Reading a minibinder's interface with VapC

The surface this binder covers on VapC, a tRNA(fMet)-specific endonuclease from Gammaproteobacteria, is made of two helices and the loop between them. All structures and outcomes here are computer predictions, untested by experiment.

Target: MIAVDTNVLLRYLLEPIDARNPAWQATAAVETIHSADTVFLSDIVLAETEWVLETAFELNKAEIHRALKQLTCNTRFYFEDWNALQCALMDYNEYANVDFSDCLIARRANSKGAKTLYSFESRKKLGALPVVTTLVKP

Starting binder: SLLKARLAENFGDGIYPAVKDLTDPEEIHDAAAAWVREHFADNPGRAEYIVEEVRLTIDEVLAEEAN

Computed backbone of the complex, before any changes:
Amino acid sequence: MIAVDTNVLLRYLLEPIDARNPAWQATAAVETIHSADTVFLSDIVLAETEWVLETAFELNKAEIHRALKQLTCNTRFYFEDWNALQCALMDYNEYANVDFSDCLIARRANSKGAKTLYSFESRKKLGALPVVTTLVKP
Amino acid sequence: SLLKARLAENFGDGIYPAVKDLTDPEEIHDAAAAWVREHFADNPGRAEYIVEEVRLTIDEVLAEEAN
């Protein structure tokens, strides 16, 4: 088993014709990932990957959700908590006003036995999630 | 083949060798599911999730080939 960082994962995910994704780095990422029996992707790498896809590459939510879902379906990749990741991706897809990293924070906390995640995010944003409780002014 | 390319793209390279010599859709589904369940024997929840996604992909490819 090997692990890759966010930049290697981005080079694997993105088309090589972009100046931000030069062909030799894309080739190296593919060869490295495909030569390994299994590849570990941490929650931190997944959250950072989503943020970079959104901000630097201007992918929309549907495109980012598809890319992350495809990683979970690919049998070479292993994750910290696959069930929590699937729940976070489902919440990310279902709720328009939530960030993937926040969905992952909430579902990982729930997976560890937290009954709820307290947040200042409104009930129309992260507070819409069933595992989240919005703190409100008394 | 279309099946090889679609399975490799979505699920990696392990499934197609298990089904490459089969032509009956039911045998293809059964062999693909068996491979996934063995590969993820330590995570049955992930195995069953991927089995369903693979089934949908195989059905889509077979429908495209029929047209």

The 67-residue binder initially meets the target's loop, Asn74 to Phe79, with Phe11, Asp13, Trp35, His39, Phe40 and Arg46. Its Tyr49, Ile50 and Glu53 face the flanking helices. Each variant is made from, and compared with, the working design, meaning the best so far.

What does Arg46Val, in the binder's fourth helix, do? Result: the variant ranks far lower. Arginine hydrogen-bonds to the target backbone at Thr72, Asn74 and Phe77 and lies against Phe79 and Trp82. Valine, short and nonpolar, keeps only Trp82, and binder His39 and Phe40 also lose contacts. Gains elsewhere apparently cannot compensate.

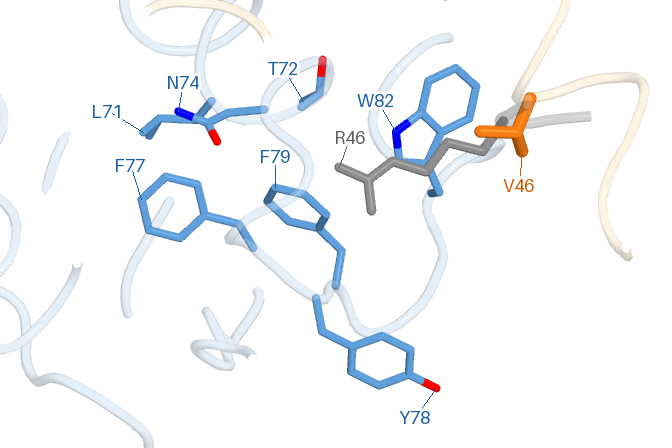
Arg46Val near target Thr72, Asn74, Phe77 and Trp82, with the old side chain gray, the new one orange and target residues blue. In every panel, a dashed line is a polar contact in that particular model; the discussion ignores those that don't recur across predictions.

How does Arg46Tyr fare? Result: predicted binding is much weaker. Tyrosine hydrogen-bonds to target Thr72 and rests on Trp82, Gln86 and Met90, but the binder shifts and Phe40 leaves the target loop. A lone hydroxyl seems a poor substitute for arginine's spread of hydrogen-bond donors.

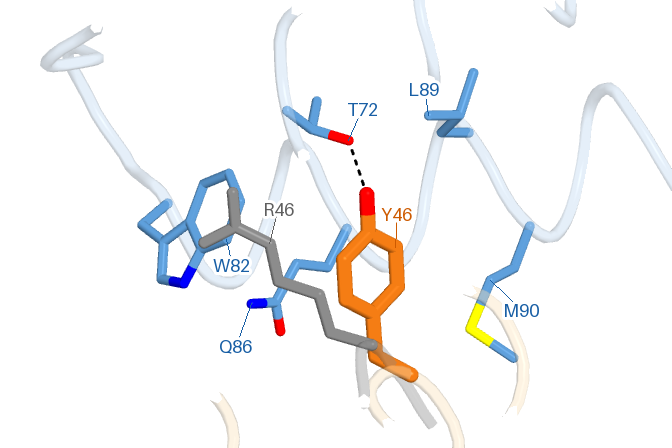
Arg46Tyr near target Thr72, Trp82, Gln86 and Met90, with the old binder laid onto the new pose.

What about Arg46Gln together with Asn43Ile, in the preceding binder loop? Result: the pair ranks far lower. Ile43 settles on target Trp82, which asparagine only grazed, but Gln46 makes none of arginine's backbone bonds and the binder moves. Losing those bonds is a plausible cause, though the mutations are not separated.

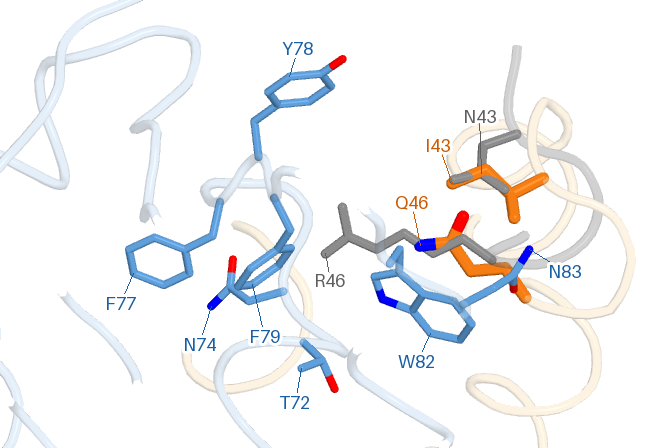
Asn43Ile and Arg46Gln near target Asn74, Phe77, Tyr78 and Trp82.

What follows from Ile50Asn, in the fourth helix? Result: predicted binding is weaker. Isoleucine sits against target Cys73, whereas asparagine only brushes Thr72, Cys73 and Thr75. A polar amide probably suits this spot less well than a hydrocarbon.

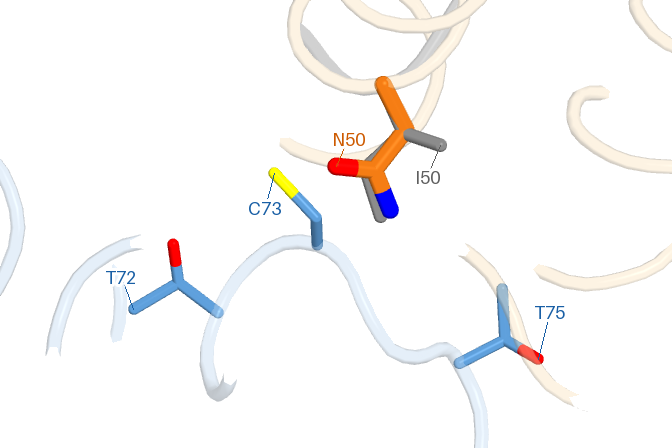
Ile50Asn beside target Thr72, Cys73 and Thr75.

How does Asn10Gly, in the first helix, compare? Result: it ranks higher and becomes the working design. Both residues merely skim target Gln70, Cys73 and Asn74, and binder His39 stops packing against Thr75. The contacts do not explain the gain.

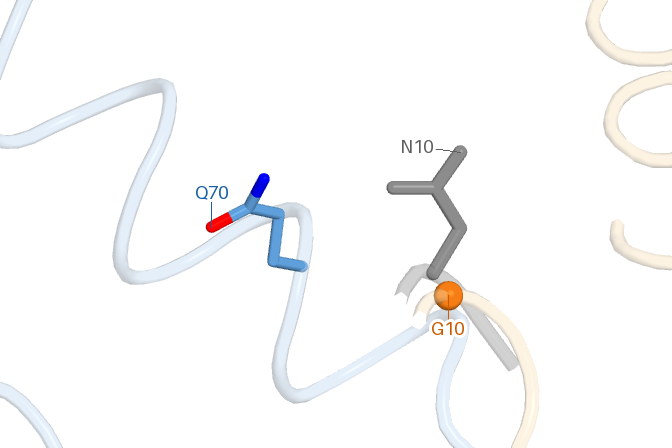
Asn10Gly beside target Gln70.

What happens with Arg46Trp? Result: the variant ranks lower. The large ring lies against target Trp82, Gln86, Cys87 and Met90 and hydrogen-bonds to Asn83, with the binder displaced. This new contact with the helix may partly offset the lost bonds to the target backbone.

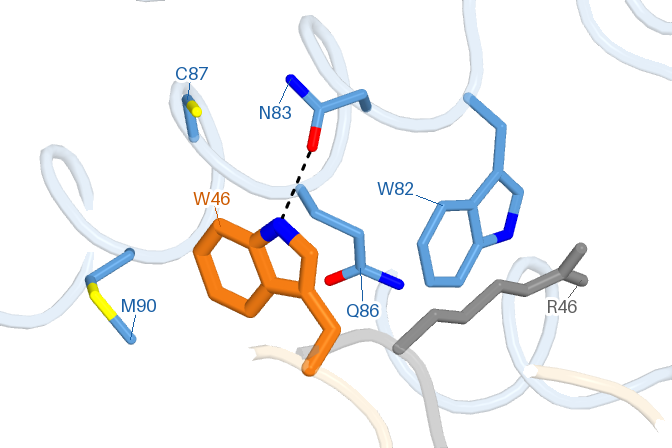
Arg46Trp near target Trp82, Asn83, Gln86, Cys87 and Met90, with the old binder laid onto the new pose.

And Arg46Ala? Result: predicted binding is far weaker. Of arginine's partners, the methyl group retains only Trp82. Binder Glu9, Asn43 and Ile50 pick up contacts, but these apparently cannot replace the backbone hydrogen bonds.

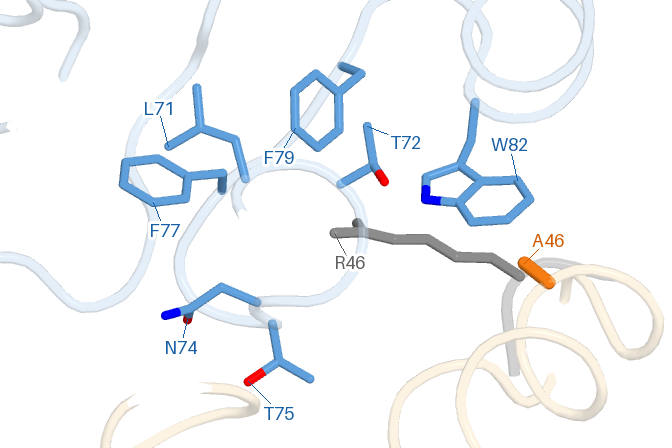
Arg46Ala near target Thr72, Asn74, Phe77, Phe79 and Trp82.

What does His39Arg, in the third helix, do? Result: predicted binding is stronger, and the mutation joins Gly10 in the working design. Histidine hydrogen-bonds to the backbone of target Thr75. Arginine keeps that bond, packs against Thr75 and reaches Asp37 in another target loop, forming a salt bridge and a backbone hydrogen bond. Binder Ile50 also meets Thr75. Length and positive charge probably both help.

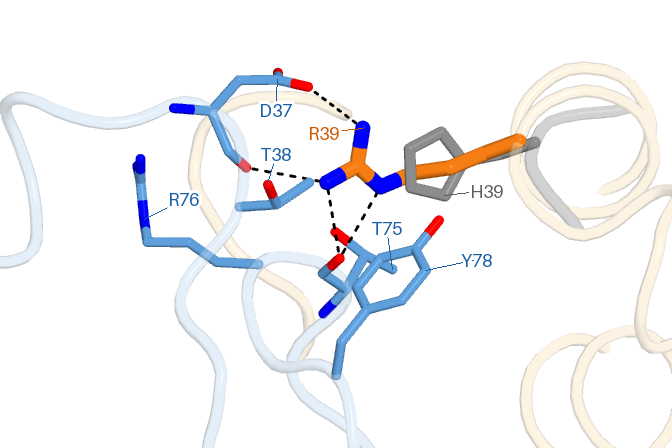
His39Arg near target Asp37, Thr38, Thr75 and Arg76.

How does Trp35Ser, in the same helix, fare? Result: it ranks much lower. Tryptophan covers target Thr75, while little serine makes no lasting contact with the target. The ring may also support the binder's own fold.

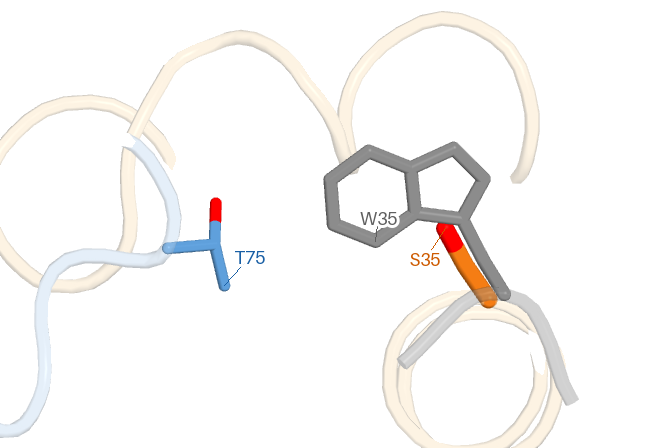
Trp35Ser beside target Thr75.

What comes of Lys4Leu with Ala8Ile, both in the first helix? Result: the ranking is essentially unchanged, and neither is kept. Neither position steadily touches the target before or after, so the added hydrophobic surface has no evident partner there.

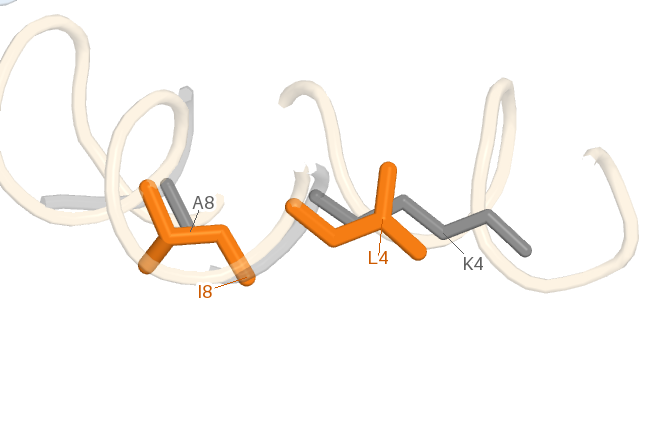
Lys4Leu and Ala8Ile, with no target residue near enough to draw.

What is the effect of Arg46Phe? Result: the variant ranks far lower. It cannot be placed reliably on the target, so its contacts are unknown. Phenylalanine's side chain has no donors to replace arginine's hydrogen bonds, a likely reason.

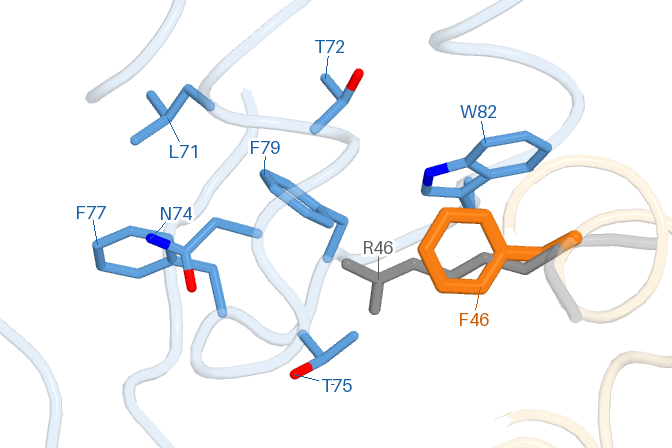
Arg46Phe near target Thr72, Asn74, Phe77, Phe79 and Trp82.

How does Phe40Tyr, in the third helix, compare? Result: predicted binding is much weaker. Phenylalanine rests on target Thr75 and Tyr78. Tyrosine stays on Thr75 and adds a hydrogen bond to its backbone, but loses Tyr78. Binder Arg39 also loses its bond to the Asp37 backbone, and Ile50 leaves Thr75. Accommodating the hydroxyl seems to disturb a close fit, so an extra hydrogen bond need not pay.

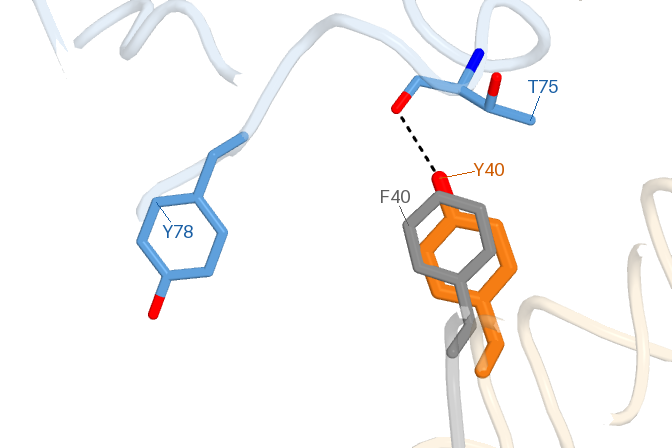
Phe40Tyr beside target Thr75 and Tyr78.

What about Phe11Met, in the first helix? Result: it ranks lower. The hydrogen bonds from this residue's backbone to target Thr75 survive, but the packing against Cys73 goes. A flat, rigid ring probably covers the cysteine better than a flexible chain.

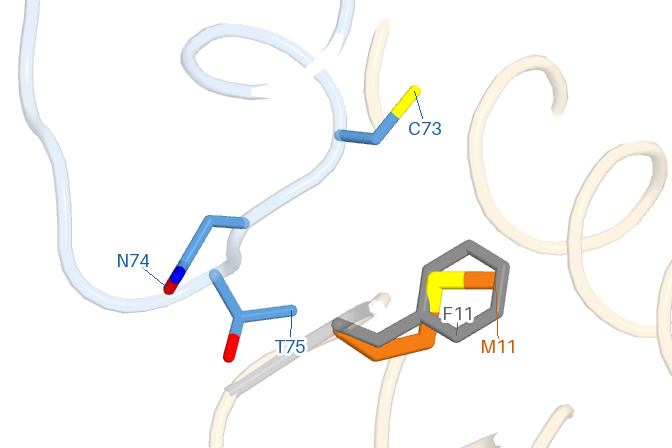
Phe11Met beside target Cys73, Asn74 and Thr75.

What does Tyr49Val, in the fourth helix, do? Result: predicted binding is weaker. Tyrosine spans target Trp82 and Gln86, while valine reaches only Trp82. The salt bridge from binder Glu53 to target Lys69 also disappears, suggesting that the larger residue helps seat this helix.

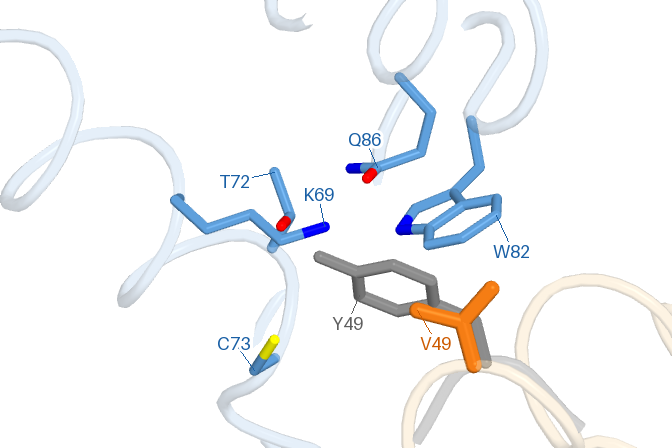
Tyr49Val near target Lys69, Trp82 and Gln86.

How do Gly10Lys and Asn43Ile fare together? Result: the variant ranks higher, and both enter the working design. Where glycine and asparagine made only glancing contact, Lys10 lies against target Cys73 and Ile43 against Tyr78 and Trp82. Binder Tyr49 also gains a hydrogen bond to Thr72 and packing with Thr72 and Cys73. Lysine's hydrocarbon stem and isoleucine both suit nonpolar partners, but neither can be credited alone. The earlier drop with Asn43Ile now looks more likely to reflect Arg46Gln.

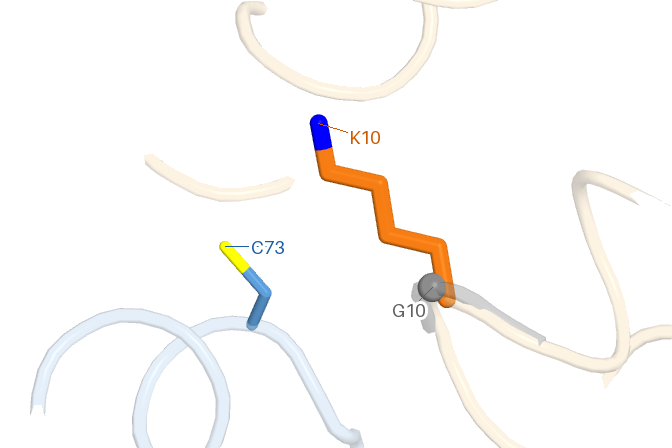
Gly10Lys beside target Cys73.

What happens when Phe40Leu accompanies Ile50Tyr? Result: the pair ranks far lower. Previously both positions pressed on target Thr75, and Phe40 on Tyr78 too, but the variant has no dependable binding position. Leucine may leave a gap or tyrosine may crowd the loop; their effects cannot be told apart.

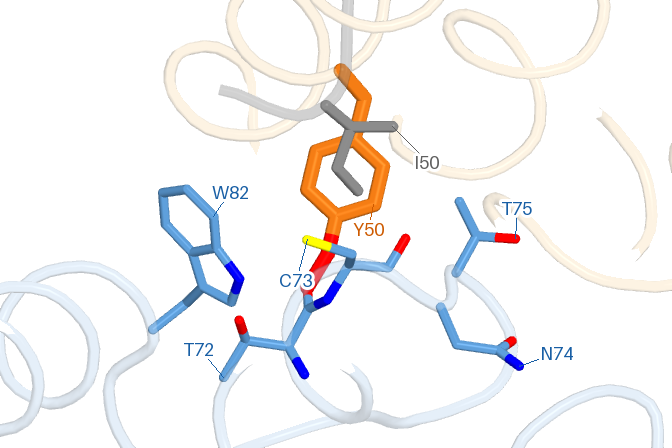
Ile50Tyr near target Thr72, Cys73, Thr75 and Trp82.

What follows from Trp35Leu? Result: predicted binding is far weaker. Tryptophan lies on target Thr75, whereas the leucine variant yields no trustworthy arrangement of the complex. Since polar serine and nonpolar leucine both cost so much, the ring's size and shape probably matter beyond hydrophobicity alone.

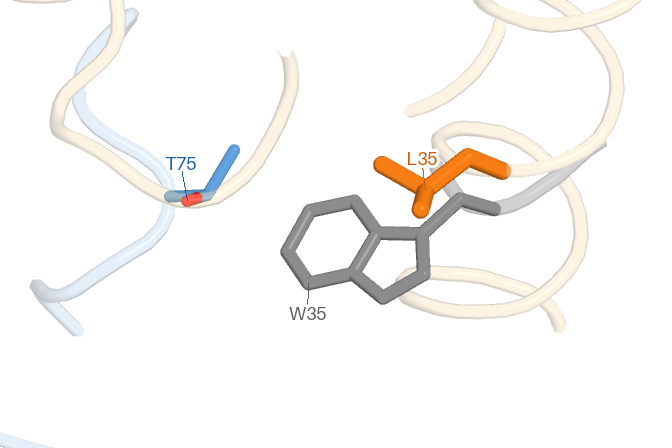
Trp35Leu beside target Thr75.

The best design overall carries Asn10Lys, reached by way of glycine, along with His39Arg and Asn43Ile. It ranks far higher than the starting binder, and its interface is predicted with confidence.

Final binder: SLLKARLAEKFGDGIYPAVKDLTDPEEIHDAAAAWVRERFADIPGRAEYIVEEVRLTIDEVLAEEAN

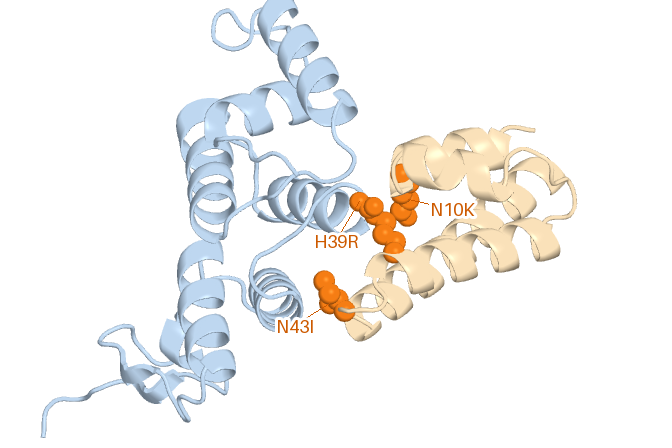
The whole final complex, with the target pale blue, the binder pale orange and side chains that differ from the start as orange spheres.

The predictions favor a binder that offers hydrogen bonds to the exposed backbone of the target's loop and surrounds it with well-fitted nonpolar groups. Binder position 46 wants arginine, bonding to the backbone at target Thr72, Asn74 and Phe77; every replacement tried ranks lower, whether small, polar or aromatic. Arginine is also favored at 39, where it links target Thr75 and Asp37.

Around target Cys73, Thr75 and Tyr78, the preferred binder residues are phenylalanine at 11 and 40, tryptophan at 35 and isoleucine at 50, while tyrosine at 49 covers Trp82 and Gln86. Lys10 and Ile43 are favored as a pair. Binder Asp13 and Glu53 form salt bridges with target Arg76 and Lys69, though neither is tested by mutation. The predictions argue against replacing the rings at 11, 35 and 49 with smaller side chains, adding a hydroxyl at 40 or putting a polar amide at 50, and show no benefit from extra hydrophobic bulk at 4 and 8, away from the interface.